The target is a transcriptional regulator of the BlaI/MecI/CopY family from Peptostreptococcus, or possibly one domain of it. The site is a loop and the helices and strands around it, and the binder is a 119-residue nanobody.

Target sequence: MRGLLTKLSDREEDVMSILWNTDKSLTATEIFHCNEEISKNTIQVVLRNLLKKEYIKVSDVVYSGTTLSRSYTYLITAEEYAADQLQALKNSTFSFSHTAFYEYMKKYGNQDILDGIKKNA

Starting nanobody: QLQLVESGGGLVQPGGSLRLSCEASGSTSSINSVAWYRQAPGKQRELVAWIPNNGMKLTADSVKGRFTISRDNAKNTVYLQMNSLRPEDTAIYYCAAHTRDGFTRSEHWGKGTPVTVSS

Predicted starting complex, target first:
Amino acid sequence: MRGLLTKLSDREEDVMSILWNTDKSLTATEIFHCNEEISKNTIQVVLRNLLKKEYIKVSDVVYSGTTLSRSYTYLITAEEYAADQLQALKNSTFSFSHTAFYEYMKKYGNQDILDGIKKNA
Amino acid sequence: QLQLVESGGGLVQPGGSLRLSCEASGSTSSINSVAWYRQAPGKQRELVAWIPNNGMKLTADSVKGRFTISRDNAKNTVYLQMNSLRPEDTAIYYCAAHTRDGFTRSEHWGKGTPVTVSS
């Protein structure tokens, strides 16, 4: 098994990225206003799929103008998703190198992440 | 603890402008987004504008083009610039911060600042 989480499509990742950038629950309309390049109809389909994949839940029913709408929040954190993707790649790579991974992270400005990992180890 | 203090409300004539401030103090590094809400008497609280740390800010359709949310990180302050004010904008305006500590998510509210738009 490469990773434990169900894979996301590009549009599903786009919607999750919006939810992960805030800890406010969001309605479909609010998500649309964060990235209007994705149609509201597409956002509704993506939200339904993300519910099925258990990446999100309905957190409340709120007014959007005069209409009641579902609001959504993530169940899977961005960090859990990132770690699962790394795990999947690591498990499929014959000679995964911790040194190579560390040096790339450090070279491209991720010292804060590396320090945080080390502090918790 | 995280504390939010709104200011800048008051009485203004139709067509006028106000700038609301939401100053955060305490555990401000855990804030991932700040929102402005408003609640008029007898009405439900509604989202007015929202600004996440990362990503595109949002303004409600009812105030789009008239209200602008912005942030000054050096002052830990989020602003709501309200232009072309109308009597229907009369409400108590609240700021709310959404925070995270590991897996724990929390919502923190200010006490509100009243805005009255009337002749």

Numbering runs sequentially along each chain, with no antibody scheme. The target's loop carries D23, K24 and L26, with N21, T22, E30, C34 and E79 in nearby helices and T73 and Y74 on a strand. All structures and shifts in binding here come from computation, not experiment. Each mutant is built on, and compared with, the current lead, initially the starting nanobody.

What does H98N do to a CDR3 histidine that rests against the target's D23 and K24? It is predicted to destabilize the complex severely. The mutant cannot be placed reliably on the target, so its contacts are unknown, but asparagine may be too small to replace the ring.

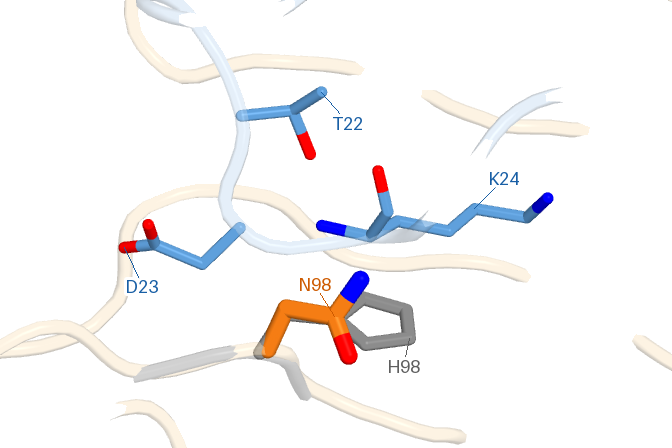
H98N laid onto the lead's pose, with the old side chain gray, the new one orange and target residues T22, D23 and K24 blue. Throughout, dashed lines are the polar contacts of just the one model drawn; only those that persist from model to model count as bonds in the text.

How about W50H in CDR2, where tryptophan hydrogen-bonds to target T22 and lies against T22, K24 and L26? Predicted affinity is about the same, and the current lead stays. Histidine touches only T22, while the binder's R100 gains a salt bridge to target D23, which may offset the smaller ring's lost contacts.

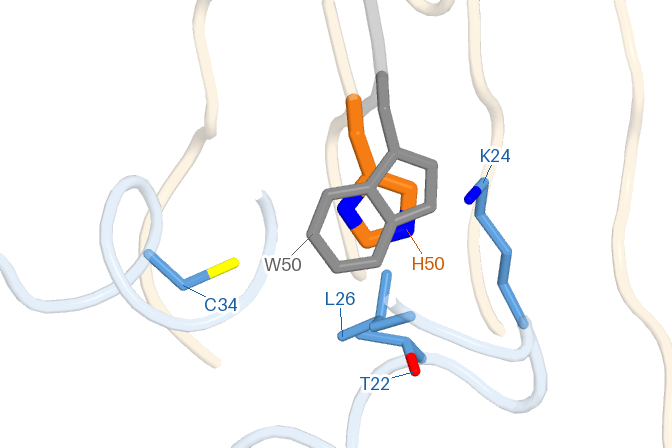
W50H beside target residues T22, K24, L26 and C34.

What if two CDR3 arginines change together, in R100T/R105F? R100 contacts the target's D23 and T77 and forms a salt bridge with E79. R105 touches the target's D23 and Y74 and hydrogen-bonds to T73 and the Y74 backbone. The pair is computed to be unfavorable, and no dependable binding geometry emerges. Losing the arginines' polar contacts is a plausible cause, though their shares cannot be separated.

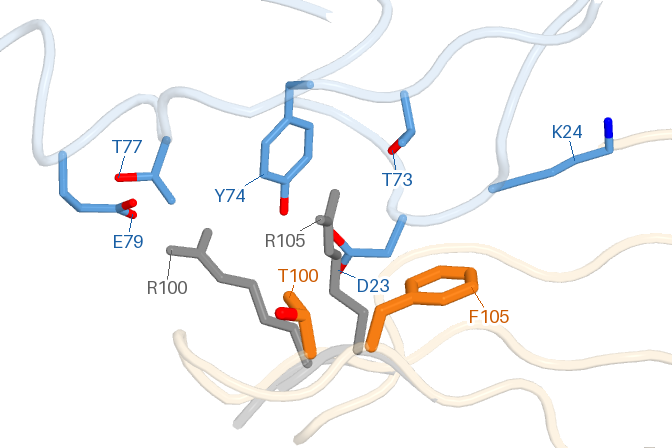
R100T/R105F laid onto the lead's pose, near target D23, T73, Y74 and E79.

What comes of P52N, at a CDR2 proline that only grazes target N21? The predicted effect is positive, and this mutant becomes the current lead. The binder's N52 hydrogen-bonds to the backbone of N21, and its neighbor N54 also gains a bond to that residue. Elsewhere, binder S33 loses its bond to target T22, and binder W50 leaves target L26. Asparagine supplies a hydrogen-bond donor that proline lacks, which probably makes the trade worthwhile.

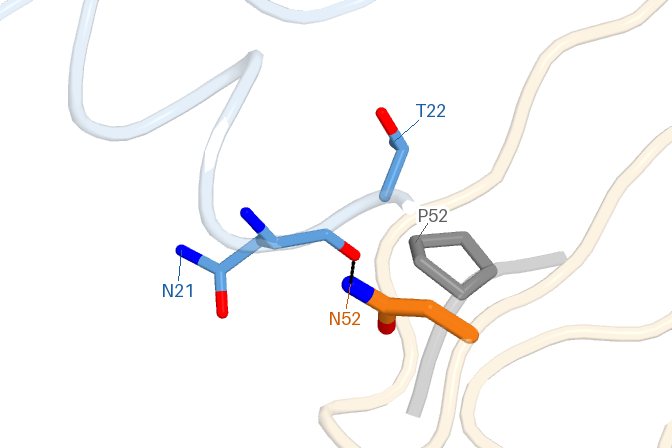
P52N with the target's N21 and T22.

How does N54I/H98Y fare, replacing the asparagine bonded to target N21 and the histidine against target D23 and K24? It is predicted to stabilize the complex, so both mutations join P52N in the current lead. Tyrosine keeps the histidine's partners, while isoleucine just brushes N21. The binder's L47 now reaches target E30, and its W50 takes over from M56 against target C34. A larger ring at 98 may cover the loop better, but neither mutation can be credited alone.

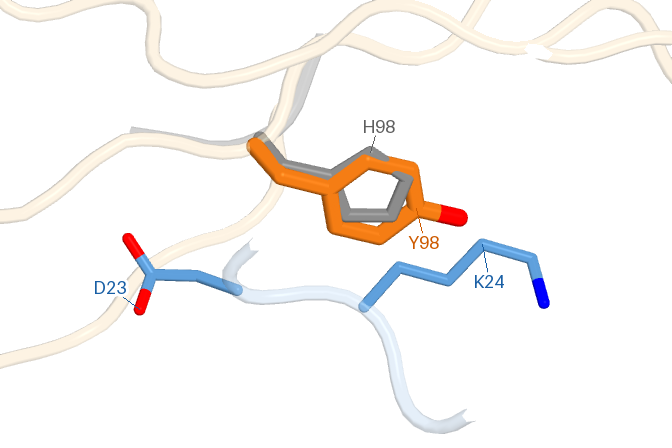
H98Y with the target's D23 and K24.

What happens with L58K/R105S? The CDR2 leucine lies against target E30, H33 and C34, and the arginine contacts target D23, T73 and Y74. Predicted affinity is far lower, and the model settles on no trustworthy arrangement. Serine is probably too short to reach the strand, and lysine may fit the helix less well than leucine, even with an acidic residue nearby.

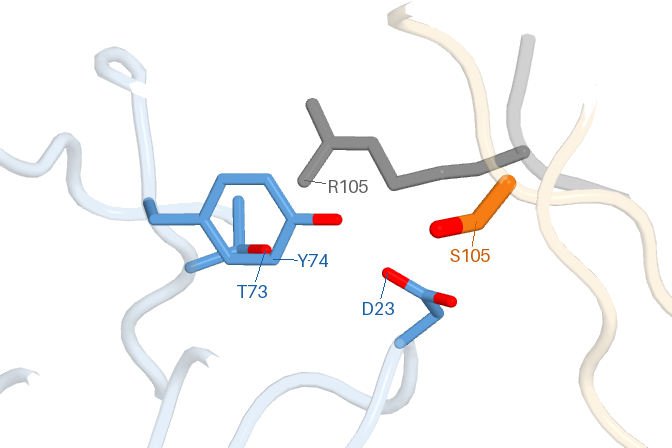
R105S laid onto the lead's pose, by target D23, T73 and Y74.

Where does R100Y lead, exchanging the arginine that touches target D23 and pairs with E79 for an aromatic residue? It is expected to hurt badly. The mutant's position on the target is too uncertain to read contacts from. A rigid, neutral ring seems a poor substitute for a flexible positive side chain between two acidic residues.

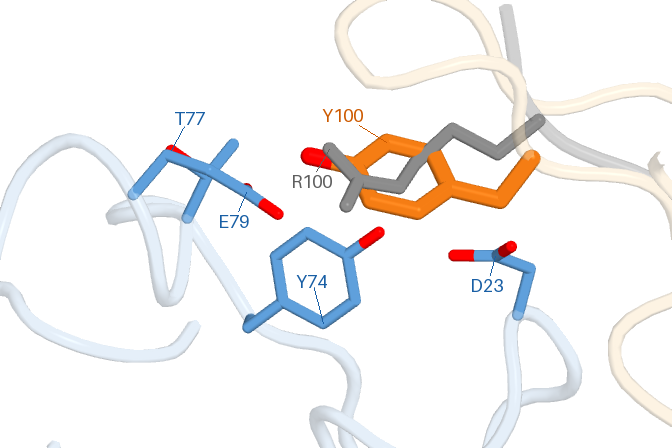
R100Y laid onto the lead's pose, among target D23, Y74, T77 and E79.

In CDR1, what is the effect of N32Y, where asparagine sits against target T22 and D23 and hydrogen-bonds to the latter? It is computed to be strongly unfavorable, with no reliable placement of the nanobody. Tyrosine may be too bulky this close to the loop, and it is unlikely to reproduce the short amide's bond.

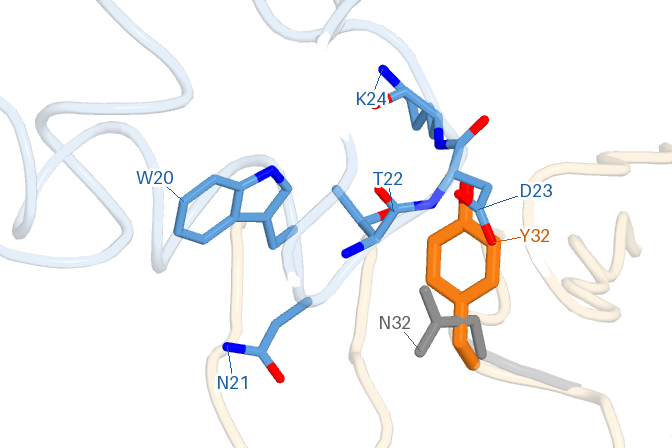
N32Y laid onto the lead's pose, alongside target residues W20 through K24.

And S33T, which adds a methyl group to a CDR1 serine touching target T22? Predicted affinity is much higher, and the mutation is carried into the current lead. Threonine hydrogen-bonds to the T22 backbone and contacts target K24. Around it, binder N32 gains a bond to the target's N21 backbone, and binder W50 regains target L26 and bonds to E30. Some contacts go, including a salt bridge from binder K64 to target E36. The branched side chain probably fills space by the loop while holding its hydroxyl in a useful orientation.

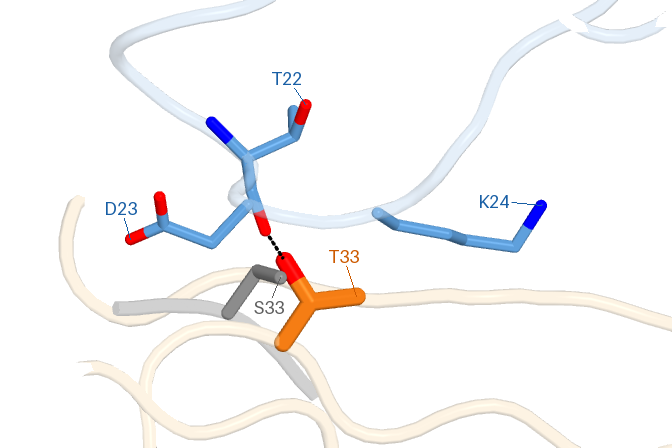
S33T next to target T22, D23 and K24.

What does R100N make of the arginine's contact with target D23 and salt bridge to E79? The predicted effect is negative. Asparagine still touches D23 and hydrogen-bonds to both it and target Y74, but the salt bridge is gone, and binder F103 comes away from target T77 and E80. The new bonds apparently cannot replace the longer, charged link.

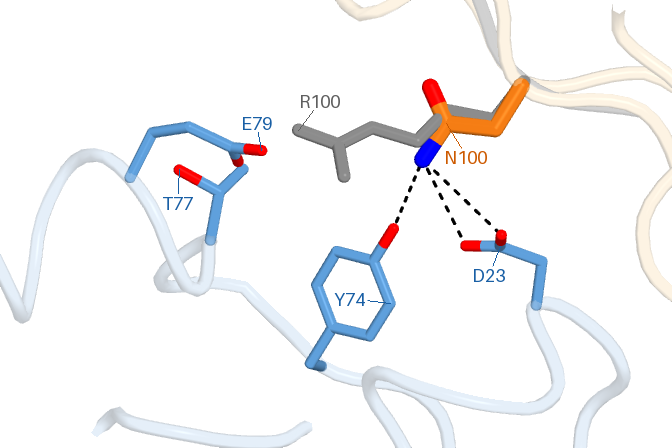
R100N with target D23, Y74, T77 and E79.

How does R100H/F103L compare, changing that same arginine along with the CDR3 phenylalanine that leans on target T77 and E80? It is predicted to destabilize the complex. Histidine stays against target D23 and makes a hydrogen bond to E79 in place of the salt bridge, while leucine finds no lasting partner. Either the weaker charge pairing or the missing phenyl ring could be responsible.

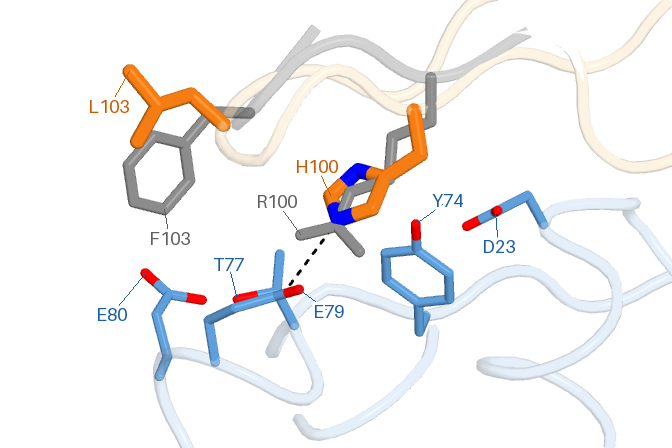
R100H/F103L near target D23, T77, E79 and E80.

What follows from R105G, at the arginine that lies on target Y74 and bonds to its backbone and to T73? Predicted affinity drops sharply. Glycine makes no stable contact with the target, and binder F103 loses target T77. Removing the side chain gives up this hold on the strand and may also loosen CDR3.

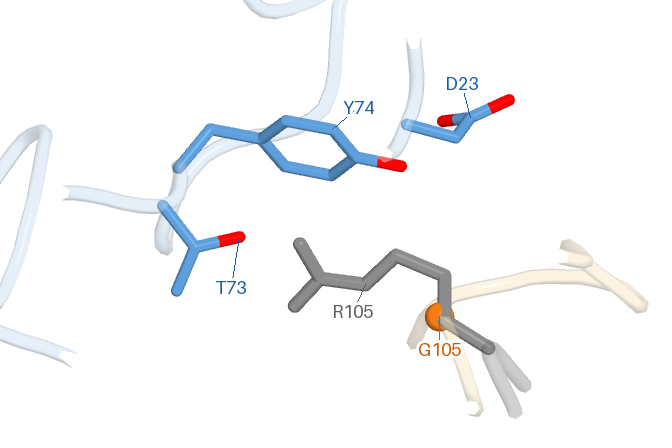
R105G with the target's D23, T73 and Y74.

What about R105I, putting a branched hydrophobic residue where arginine meets target T73 and Y74? This is expected to hurt too, though less than glycine. Isoleucine rests against target D23 and Y74 but makes neither hydrogen bond. Nonpolar contact appears to do only part of the arginine's job.

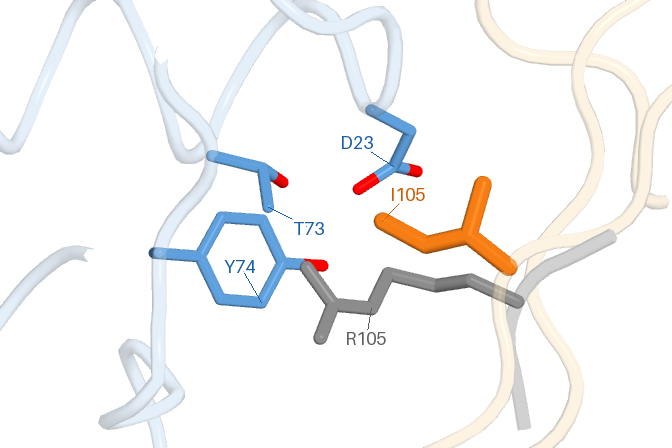
R105I beside target D23, T73 and Y74.

How does Y98D play out, placing an acid where tyrosine lies against target K24? It is computed to be highly unfavorable. Aspartate does form a salt bridge with K24, but the binder's L47 and W50 both lose their contacts with target E30. A ring against the lysine seems to be worth more than an opposite charge, perhaps because stripping water from a carboxylate is costly.

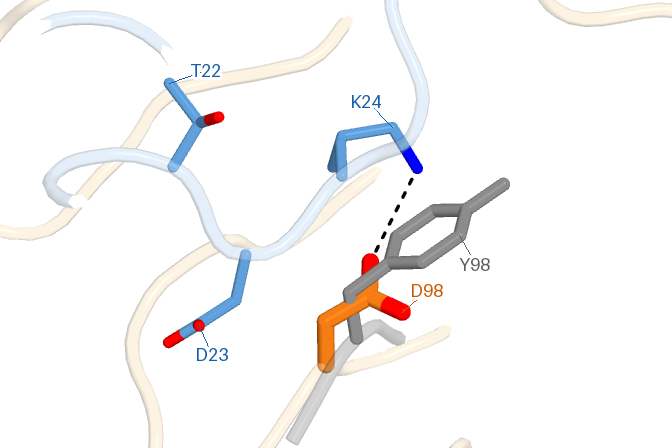
Y98D next to target T22, D23 and K24.

What results from N52Q/R100S, which lengthens the asparagine bonded to the target's N21 backbone and shortens the arginine at target D23 and E79? The predicted effect is strongly negative. Glutamine bonds to target T22 instead, and serine only skims target D23 and Y74. Binder N32 also loses its contacts with target N21 and T22. The missing salt bridge and the rearranged hydrogen bonds may both contribute.

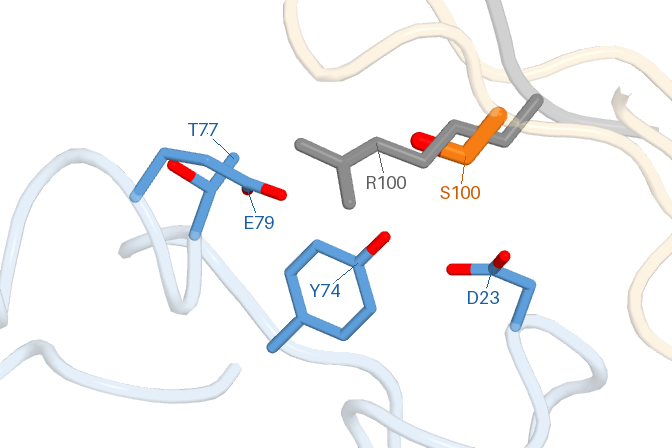
R100S among target D23, Y74, T77 and E79.

What does R100L do, setting a purely nonpolar side chain where arginine contacts target D23 and E79? It is predicted to destabilize the complex greatly. Leucine keeps the D23 contact without the salt bridge, and the binder's N32 and T33 lose their bonds to the target backbone. Since asparagine costs less here, this acidic patch probably prefers a polar partner even when the charge is absent.

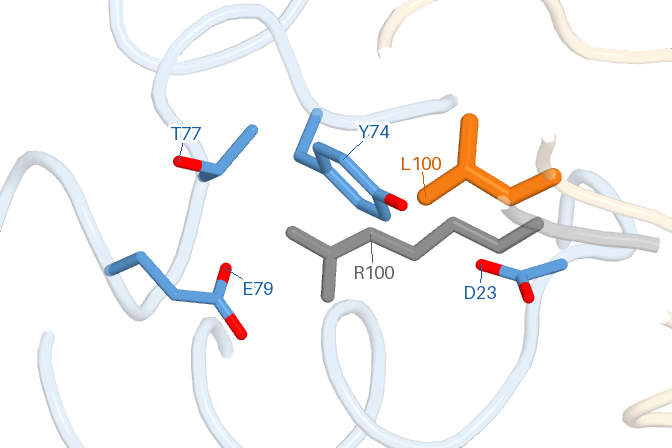
R100L with target D23, Y74, T77 and E79.

How do things stand with W50H/R100S? The tryptophan now spans target T22, K24, L26 and C34 and bonds to E30, while the arginine still meets target D23 and E79. Predicted affinity is much lower, and no convincing bound arrangement is found. W50H makes little difference in the starting design, which casts suspicion on R100S, but the tryptophan's contacts have since changed and both mutations could matter.

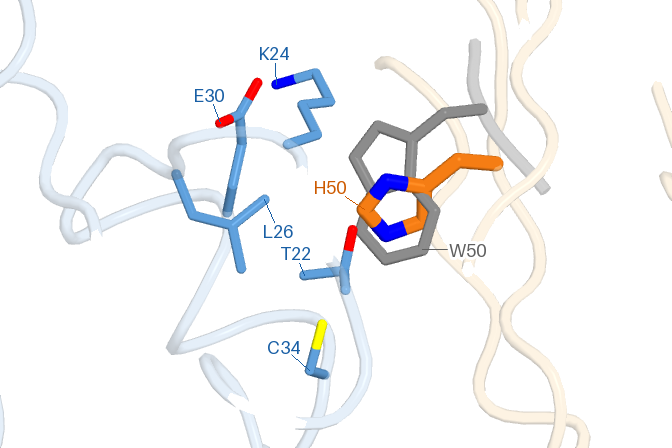
W50H near target T22, K24, L26, E30 and C34.

What is the effect of I54L, swapping the CDR2 isoleucine against target N21 for its isomer? It is computed to be essentially neutral, and the current lead keeps isoleucine. Leucine touches the same residue and no other contacts change, suggesting that the exact branching matters little here.

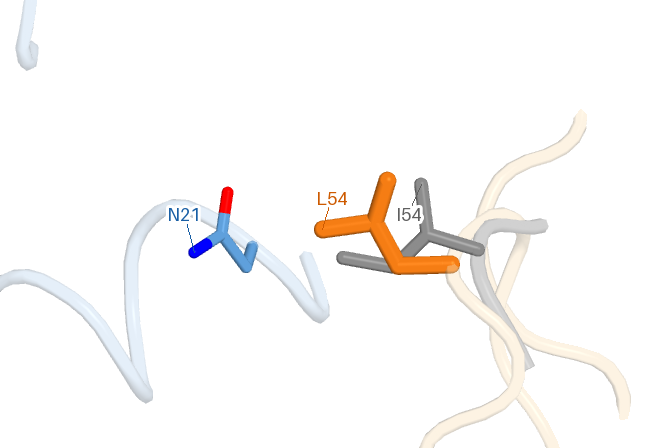
I54L beside the target's N21.

What happens in L58P/Y98R, where leucine contacts target E30 and tyrosine contacts target K24? The combination is expected to hurt severely, and the nanobody cannot be positioned with any certainty. Proline may distort the binder's backbone, and arginine would bring a positive charge close to the lysine, but the two effects cannot be told apart.

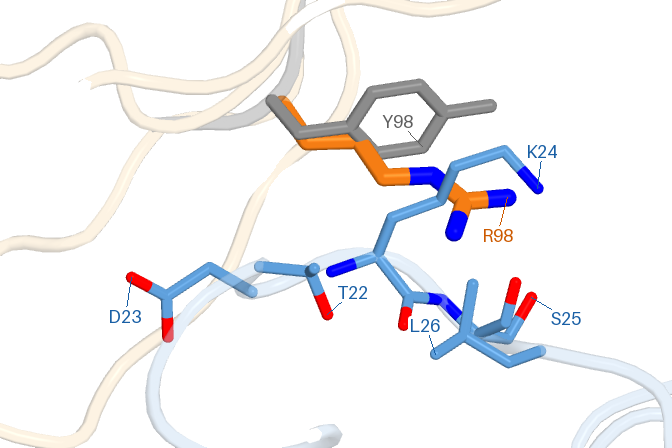
Y98R laid onto the lead's pose, alongside target residues T22 through L26.

The best design overall is S33T/P52N/N54I/H98Y. Its predicted affinity is far higher than that of the starting nanobody, although confidence in the modelled interface is only moderate.

Final sequence: QLQLVESGGGLVQPGGSLRLSCEASGSTSSINTVAWYRQAPGKQRELVAWINNIGMKLTADSVKGRFTISRDNAKNTVYLQMNSLRPEDTAIYYCAAYTRDGFTRSEHWGKGTPVTVSS

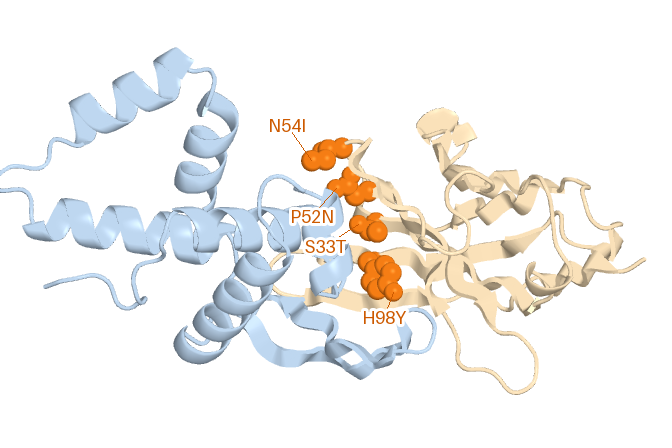
The final complex, with the target pale blue, the binder pale orange and the side chains that differ from the start as orange spheres.

The predictions favor a binder that fits closely around the target's stretch from N21 to L26. Compact polar side chains at binder positions 32, 33 and 52 hydrogen-bond to the target backbone there, with threonine at 33 giving the largest predicted gain from a single mutation. An aromatic ring at binder position 98 suits target K24. Tryptophan at 50 spans the loop and the neighboring helix, though histidine is tolerated in the starting design, and position 54 accepts either isoleucine or leucine. The binder's L47, M56, L58 and F103 add nonpolar contact, but their individual worth is untested.

In CDR3, the predictions favor arginine at both 100 and 105, the first to pair with target E79 and the second to hydrogen-bond to the target's strand at T73 and Y74. They argue against replacing either arginine, against a bulky ring at binder position 32, and against a small polar or acidic residue at 98, even one that gains a salt bridge.